Student: A loop lysine of TDRD12, a putative RNA helicase from Bombyx mori, sits among three light-chain tyrosines of this antibody Fv. What surrounds it?

Target: LSKPKICWSQNKNTVKLKILIAGIEDYKLKIEDRAVAFSANHCDVEYGFKLELYGVVDVNKSRHSNKGQYVLVTMTKLMCRNWLALT

Starting design: VH: QVQLVQSGAEVKKPGASVKVSCKAFGYTFTGYYMHWVRQAPGQGLEWVGWINPYSGYTKYAQKFQGRVTMTRDTSISTAYMELSRLRSDDTAVYYCARWDDDWDFGAFDIWGQGTMVTVSS VL: DIQMTQSPSSVSASVGDRVTIACRASQDISSYLNWYQQRPGKAPQLLIYAASSLQSGVPSRFSGSGSGTDFTLTINSLQPEDFATYYCQQYDSFPYTFGGGTKLEIK

Folding the sequences together gives this model.
């Protein structure tokens, strides 16, 4: 599996993850309490990763969408404080 | 001054092709995605597609797939949109627009003046 | 595709009035919503990005609000130059889509 480039940012309430694949048609994304998993087949390349997150997220208040130039994952933190790292 | 200047109006017959140009001024052309949006007379706005001017990568709205080609020439900071097998319902003003992106927010902050394409017998 | 529904389709108002234009998304788009103004015969111009952030150079009588599915554009103290059609546009999910527009006519 190829790992796509990712970048991330946060505030005290949220963590946002960009998965830098432009023009993707389909993908699968699963958010768990302390993990996020991604997979896609794009331009005949299989992409995938699983990240073990630094902190705990509220799955029910987390979302993702294909924004065209990238896939955005927005995760609501269970505890409102800054993480020292993504993972 | 940042601006986008488009080629002039075109009148075409059904079945023909049209190529519209969009020249960028006052900013780094390859640093922003260029989009094309059209507007039929008296109607709303419809997204046609984008091009990444740095790489040349394109993505088109499904209804235009197979009929539209977007290209660019970075040496003259110009984007192009070519639409083939024209039909009367392709009559519209075609705009190029720069997508200005700030992390997860973005908008069409600069638009060309529009190019009227009329398709009639 | 996310459908954007604007209401009303047109409105007639007097100079000095307060006008509110609604935009509804077919699904949650967070705050990924822009507003554009299009004066007759002109290209659209960006007014509001990120649902509520005023673009540079736009008069403060324009404001935007909302998140999720329901958004509004408000024009306080309507001026003659505000005669135009207004479009909302979502960019939460590709492909980007526009509302059908609201035509504002000044009496």
């Amino acid at each position: 599996l190829s790992k796509p480039k990712i970048c991330w940012s946060q505030n005290k309430n949220t963590v946002k993850l960009k998965i830098l694949i432009a023009g993707i048609e389909d993908y699968k994304l699963k958010i768990e309490d302390r993990a996020v998993a991604f997979s896609a087949n794009h331009c005949d390349v299989e992409y995938g990763f699983k990240l073990e997150l630094y902190g705990v997220v509220d799955v029910n208040k987390s979302r993702h969408s294909n924004k065209g130039q990238y896939v955005l994952v927005t995760m609501t933190k269970l505890m409102c404080r800054n993480w020292l790292a993504l993972t | 001054q940042v601006q986008l200047v488009q080629s002039g109006a075109e009148v075409k017959k059904p079945g023909a092709s049209v190529k519209v140009s969009c020249k960028a001024f006052g900013y780094t052309f390859t640093g922003y995605y260029m989009h094309w949006v059209r507007q039929a007379p008296g109607q709303g706005l419809e997204w046609v597609g984008w091009i990444n001017p740095y790489s040349g990568y394109t993505k088109y709205a499904q209804k235009f797939q197979g009929r539209v080609t977007m290209t660019r020439d970075t040496s003259i900071s110009t984007a192009y949109m070519e639409l083939s097998r024209l039909r009367s319902d392709d009559t519209a003003v075609y705009y190029c627009a720069r997508w200005d992106d700030d992390w997860d927010f973005g908008a069409f902050d600069i638009w060309g003046q529009g190019t009227m394409v009329t398709v009639s017998s | 595709d996310i459908q954007m529904t604007q209401s009303p389709s047109s409105v007639s108002a007097s100079v000095g009035d307060r006008v509110t234009i609604a935009c509804r998304a077919s699904q949650d788009i967070s705050s990924y919503l822009n507003w554009y103004q299009q004066r007759p015969g002109k290209a659209p111009q960006l007014l509001i990005y990120a649902a509520s952030s005023l673009q540079s150079g736009v008069p403060s009588r324009f404001s935007g609000s909302g998140s999720g599915t329901d958004f509004t554009l408000t024009i306080n103290s309507l001026q003659p130059e505000d005669f135009a059609t207004y479009y909302c546009q979502q960019y939460d999910s590709f492909p980007y889509t526009f509302g059908g527009g609201t035509k504002l006519e000044i009496k």

Tutor: That is Lys67. The light chain follows the target from Arg63 to Gly68, while the heavy chain covers Gln69, the Gly23 loop and the strands bearing Trp8 and Lys18. All structures and binding verdicts here come from computation, not experiment. Antibody residues carry H: or L:, target residues have no prefix, and each chain is numbered sequentially.

Student: What does the first trial, H:M34L + H:H35E + H:Y54N + H:D101E, do?

Tutor: Predicted affinity increases slightly, making this the reference, the best design so far. In CDR-H3, H:Asp101 only grazes the target, whereas the longer glutamate hydrogen-bonds to Tyr70 and rests against it. That reach may explain the gain, though four edits arrive together. The other three make little or no contact.

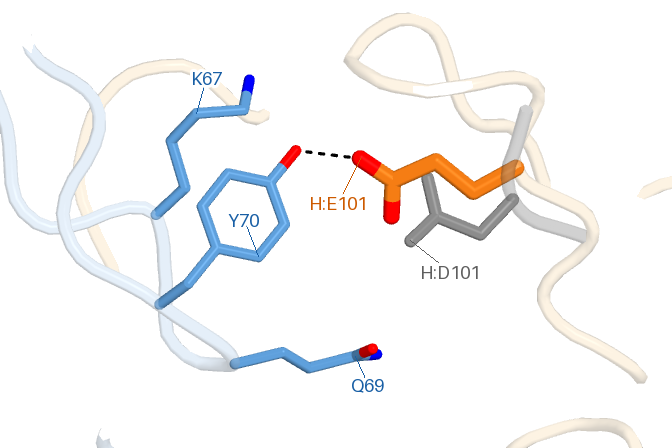
H:D101E near Lys67, Gln69 and Tyr70, with the old side chain gray, the new one orange and target residues blue. Dashes in these pictures mark polar contacts in a single prediction; the text goes by what most predictions agree on, which may be fewer bonds.

Student: And H:Y33T + L:Y91H + L:F94H?

Tutor: The set is predicted to be harmless, without benefit, so the reference stays. Both CDR-L3 histidines keep the hydrogen bonds to Asn66 and Lys67, probably because these use the antibody's backbone. The small H:Thr33 largely loses tyrosine's contact with Gln69.

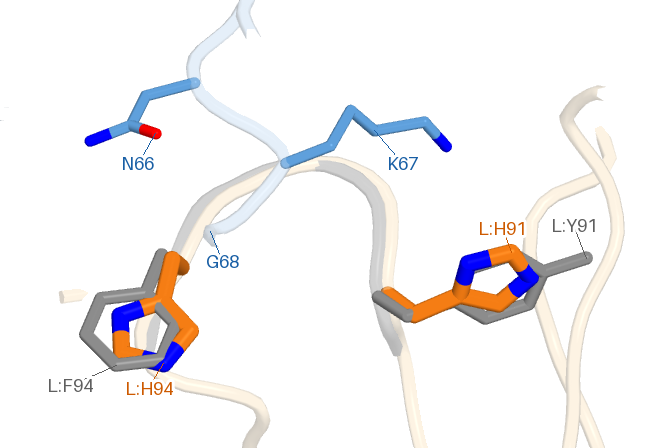
L:F94H and L:Y91H beside Asn66, Lys67 and Gly68.

Student: How about H:D100S + L:A51S + L:S93W?

Tutor: Predicted affinity is about unchanged, and nothing is kept. In CDR-L3, L:Ser93 skims Ser65 and Asn66, while tryptophan lies against both and reaches Tyr27. The other two positions make no lasting contact, and L:Asp28 loses its backbone bond to Arg63.

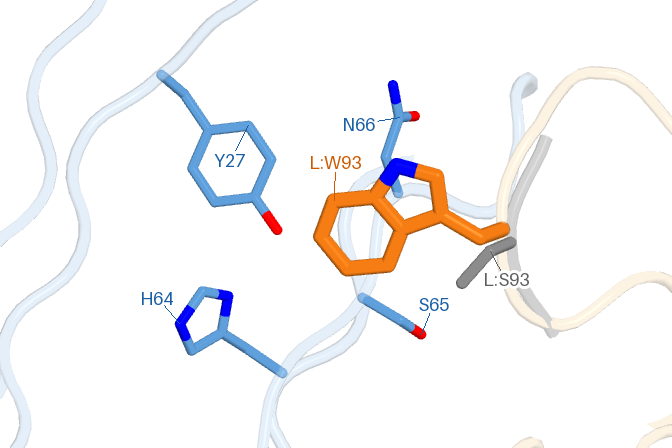
L:S93W with Tyr27, Ser65 and Asn66.

Student: What about H:S55E + L:S93W?

Tutor: This design is far less likely to bind, by the model. The antibody sits differently, with L:Trp93 against Asn13, Thr76 and Cys80. In CDR-H2, H:Glu55 brushes Tyr27 and its neighbours, where serine has no stable partner.

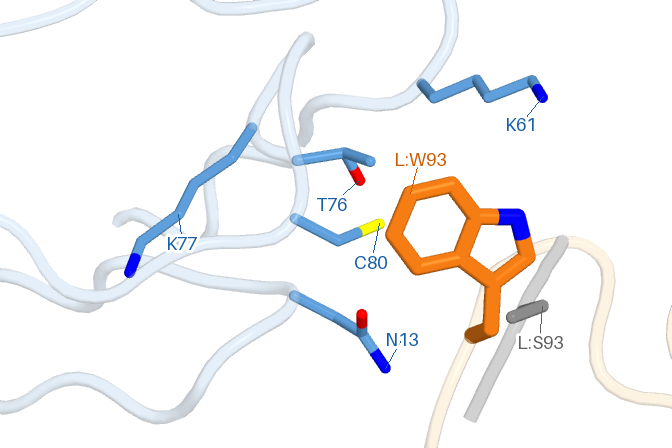
L:S93W near Asn13, Thr76 and Cys80, with the old binder laid onto the new pose.

Student: And H:S55E + L:A51S + L:S93W?

Tutor: Again, predicted affinity decreases sharply. The antibody is similarly displaced, and L:Ser51 in CDR-L2 has no contact to offer. Since L:Trp93 also fits the original pose, the tryptophan alone is unlikely to be the cause.

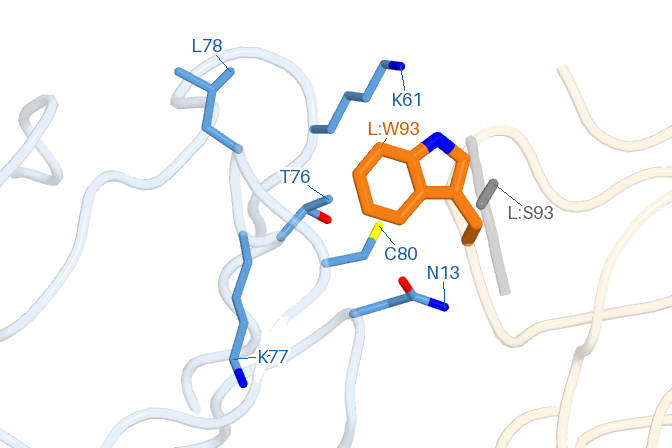
L:S93W near Asn13, Thr76, Lys77 and Cys80, with the old binder overlaid on the new pose.

Student: What comes of H:L34M + H:E35H + L:A50E?

Tutor: They are predicted to be tolerated, leaving the reference in place. The two CDR-H1 reversions give up only a faint touch on Gln69, and L:Glu50 finds no partner. This suggests that those two earlier substitutions contribute little.

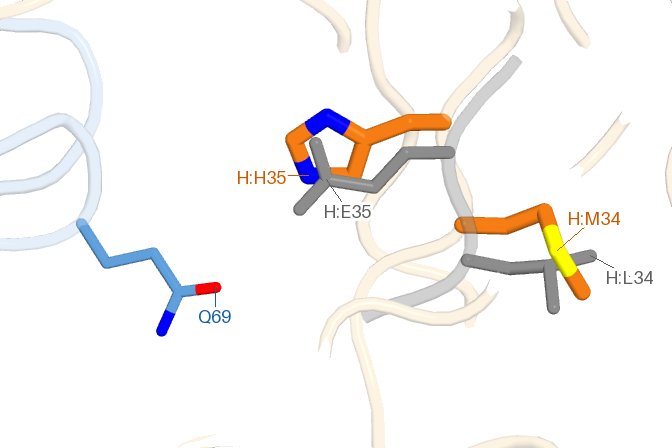
H:E35H and H:L34M near Gln69.

Student: What does H:Y33W + H:L34M + L:S93W give?

Tutor: It is predicted to improve binding and becomes the reference. In CDR-H1, H:Trp33 keeps tyrosine's contact with Gln69 and extends to Ala22. L:Trp93 covers Tyr27, Ser65 and Asn66, while H:Met34 stays off the target. The broad rings plausibly bury more surface, though neither is tested alone.

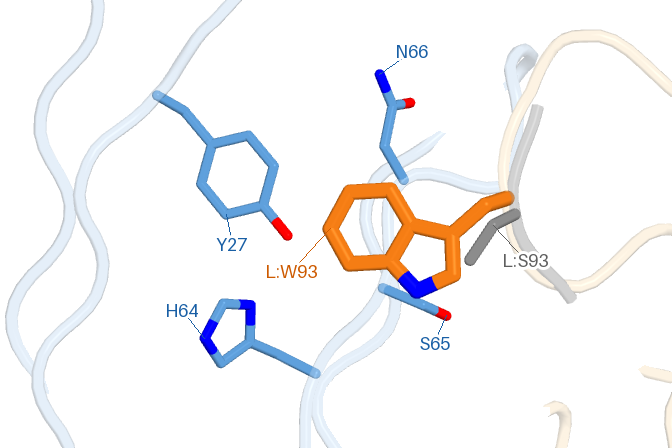
L:S93W alongside Tyr27, His64, Ser65 and Asn66.

Student: And H:W50N + H:W99A + H:E101Y + L:S30Q + L:D92N?

Tutor: These are predicted to be severely damaging. No reliable pose emerges, so only the old contacts can guide us. In the reference, H:Trp50 lies against Gly68 and Gln69, H:Glu101 bonds to Tyr70, and L:Asp92 forms a salt bridge with Arg63 and hydrogen bonds with Ser65. Losing any of these could matter.

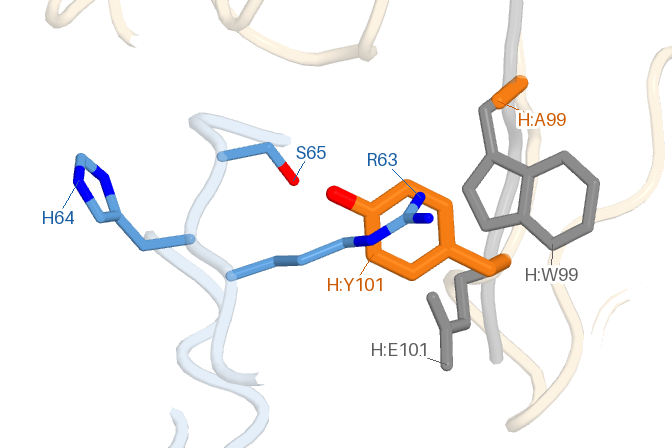
H:E101Y and H:W99A with Arg63, His64 and Ser65, the old binder superimposed on the new pose.

Student: How does H:W103N + H:F105W + L:F94Q fare?

Tutor: Predicted affinity decreases greatly. H:Trp103 in CDR-H3 spreads across Cys7, Trp8, Ser9, Lys16 and Lys18. Asparagine keeps the backbone bonds to Lys18 and Tyr70 but loses that coverage. H:Trp105 still only grazes Lys16, and L:Gln94 retains the backbone bond to Asn66. H:Trp50 also slips off Gly68 and Gln69, so the damage may have several sources.

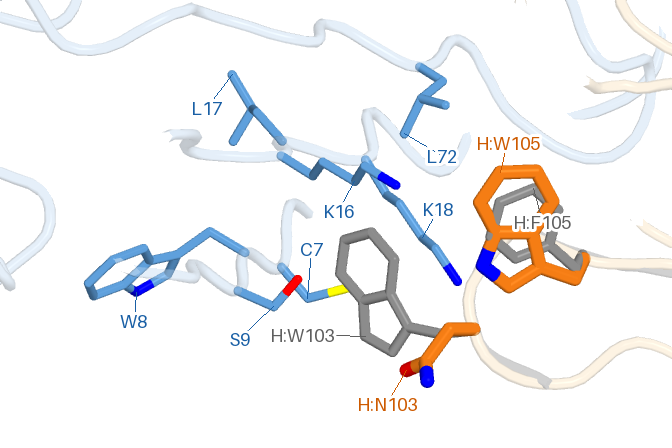
H:W103N and H:F105W by Cys7, Trp8, Ser9, Lys16 and Lys18.

Student: What about H:Y32H + H:E35H + H:S55E + L:A51S + L:Y96W?

Tutor: Together they are predicted to be slightly helpful, and all enter the reference. In CDR-L3, L:Trp96 bonds to the Lys67 backbone, which the outgoing tyrosine only skims, while H:His35 gives up the bond glutamate has by now formed with Gln69. The others make no lasting contact. H:Glu55 and L:Trp93 coexist here, so the earlier displacement seems to depend on context.

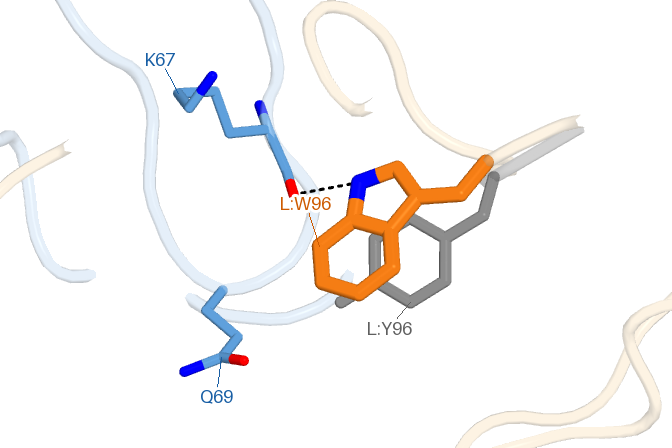
L:Y96W beside Lys67 and Gln69.

Student: And H:W103D + L:D28E + L:W93H?

Tutor: That combination is predicted to impair binding. H:Asp103 gains a hydrogen bond to Ser9 but leaves the strands uncovered. L:His93 no longer reaches Tyr27, and L:Glu28 loses the backbone bond to Arg63. New polar contacts, including a salt bridge from H:Glu101 to Lys18, apparently cannot replace two large rings.

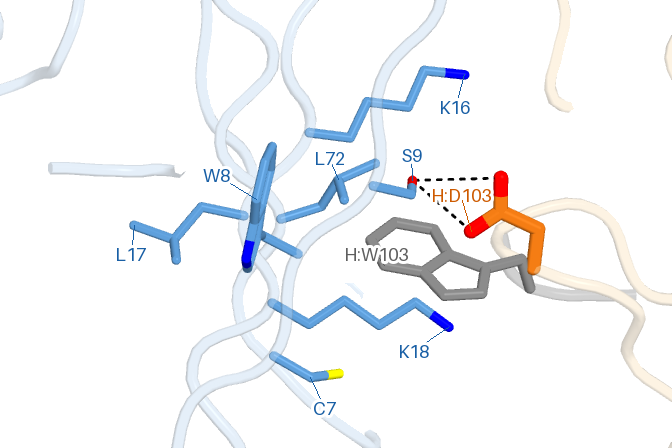
H:W103D with Trp8, Ser9, Lys16 and Lys18.

Student: What happens with H:W103Y + L:D92H + L:W93K?

Tutor: By the model, the antibody is far less likely to bind. Both tryptophans and the acid paired with Arg63 go at once. With no trustworthy pose, the blame cannot be divided among them.

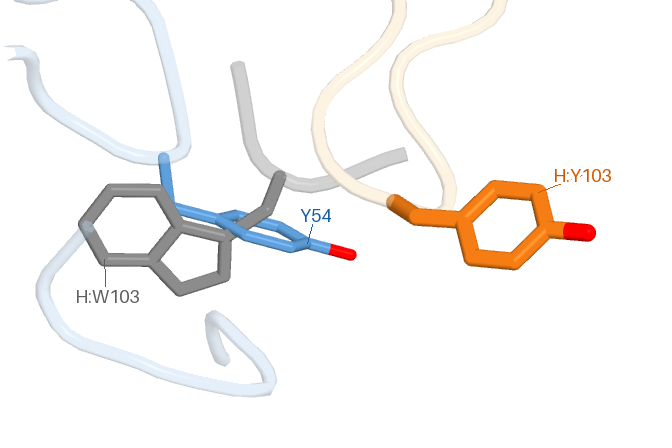
H:W103Y and the target's Tyr54, with the old binder laid onto the new pose.

Student: How about L:D28E + L:W96Y?

Tutor: The pair is predicted to be neutral, so the reference stands. Tyrosine makes the same bond to the Lys67 backbone as tryptophan here. In CDR-L1, L:Glu28 again loses the bond to Arg63, which therefore looks dispensable.

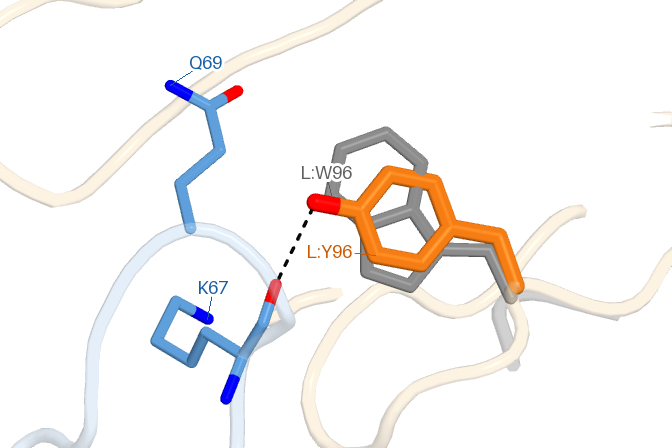
L:W96Y next to Lys67 and Gln69.

Student: And H:D102K + H:I110V + L:A50D + L:W96Y?

Tutor: These are predicted to be slightly advantageous and make the new reference. L:Tyr96 keeps the Lys67 bond, and the other three positions have no stable target contact before or after. The contacts do not explain the gain.

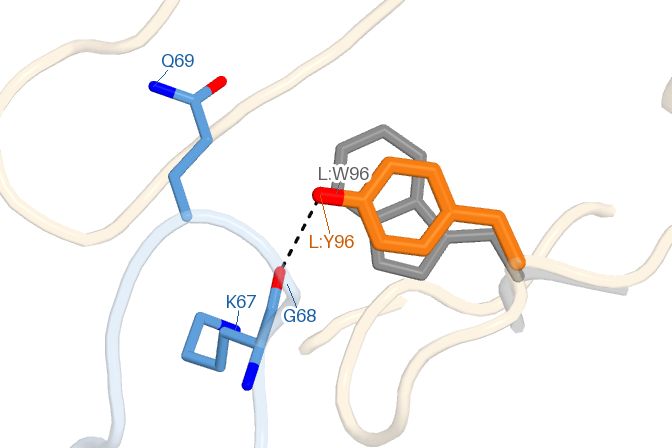
L:W96Y with Lys67, Gly68 and Gln69.

Student: What does H:W103E do alone?

Tutor: Predicted affinity decreases slightly, so tryptophan stays. Glutamate preserves both backbone bonds but loses the ring's spread over the strands. The ring seems useful, yet this small cost suggests that the earlier, larger drops also involve the accompanying edits or the particular replacement.

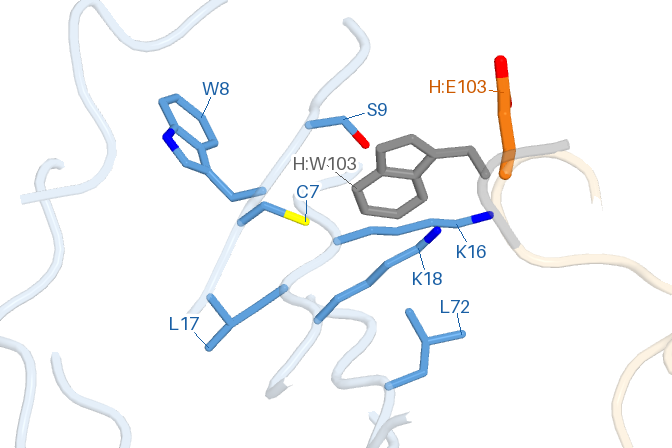
H:W103E by Cys7, Trp8, Ser9, Lys16 and Lys18.

Student: And H:K59H?

Tutor: It is predicted to be harmful. In CDR-H2, H:Lys59 forms a salt bridge with Glu25 and bonds to the Gly23 backbone. Histidine still touches Gly23 but makes neither bond, probably because it is shorter and mostly uncharged. Contacts elsewhere with Ala22 and Tyr27 also disappear.

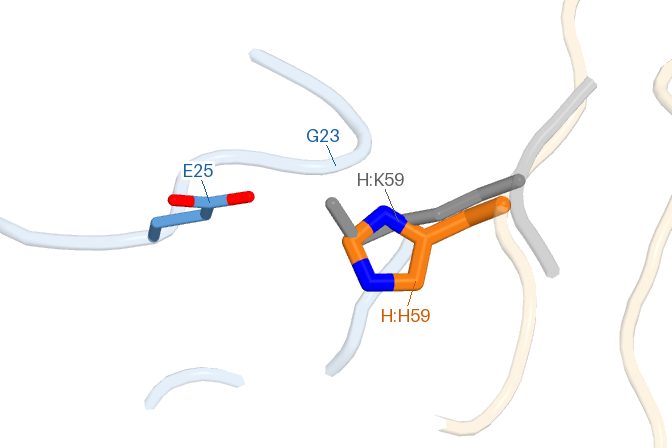
H:K59H near Gly23 and Glu25.

Student: Which design comes out best?

Tutor: The current reference, which is far more likely to bind than the start, by the model. It carries H:Y32H + H:Y33W + H:Y54N + H:S55E + H:D101E + H:D102K + H:I110V + L:A50D + L:A51S + L:S93W.

Final design: VH: QVQLVQSGAEVKKPGASVKVSCKAFGYTFTGHWMHWVRQAPGQGLEWVGWINPNEGYTKYAQKFQGRVTMTRDTSISTAYMELSRLRSDDTAVYYCARWDEKWDFGAFDVWGQGTMVTVSS VL: DIQMTQSPSSVSASVGDRVTIACRASQDISSYLNWYQQRPGKAPQLLIYDSSSLQSGVPSRFSGSGSGTDFTLTINSLQPEDFATYYCQQYDWFPYTFGGGTKLEIK

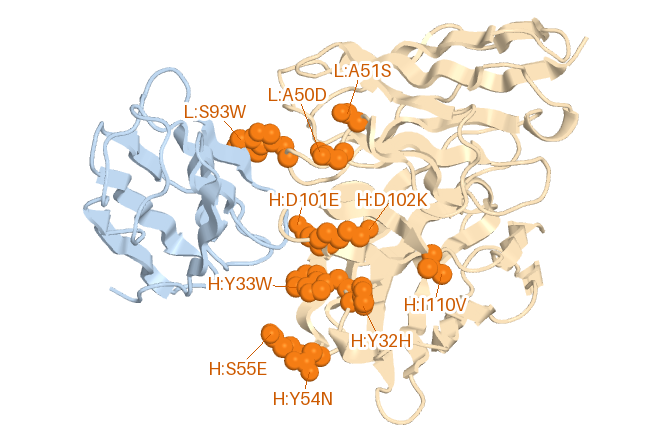
The whole final complex, with the target pale blue, the binder pale orange and side chains that differ from the start as orange spheres.

Student: So what does this target want from a binder?

Tutor: The predictions favor a long, positive side chain like H:Lys59 facing Glu25 and, more mildly, the broad ring of H:Trp103 over the strands. Single edits support both. Grouped edits point to H:Trp33 against Ala22 and Gln69, L:Trp93 against Tyr27, and H:Glu101 reaching Tyr70. They also favor keeping H:Trp50 on the Gly68 loop and the acidic L:Asp92 beside Arg63.

Around Asn66 and Lys67, the hydrogen bonds involve backbone atoms, and other rings appear acceptable in place of L:Tyr91, L:Phe94 and L:Tyr96. The predictions argue against breaking the Glu25 salt bridge or removing several contacting rings and charges together. They also caution against assuming that an edit behaves alike in every background.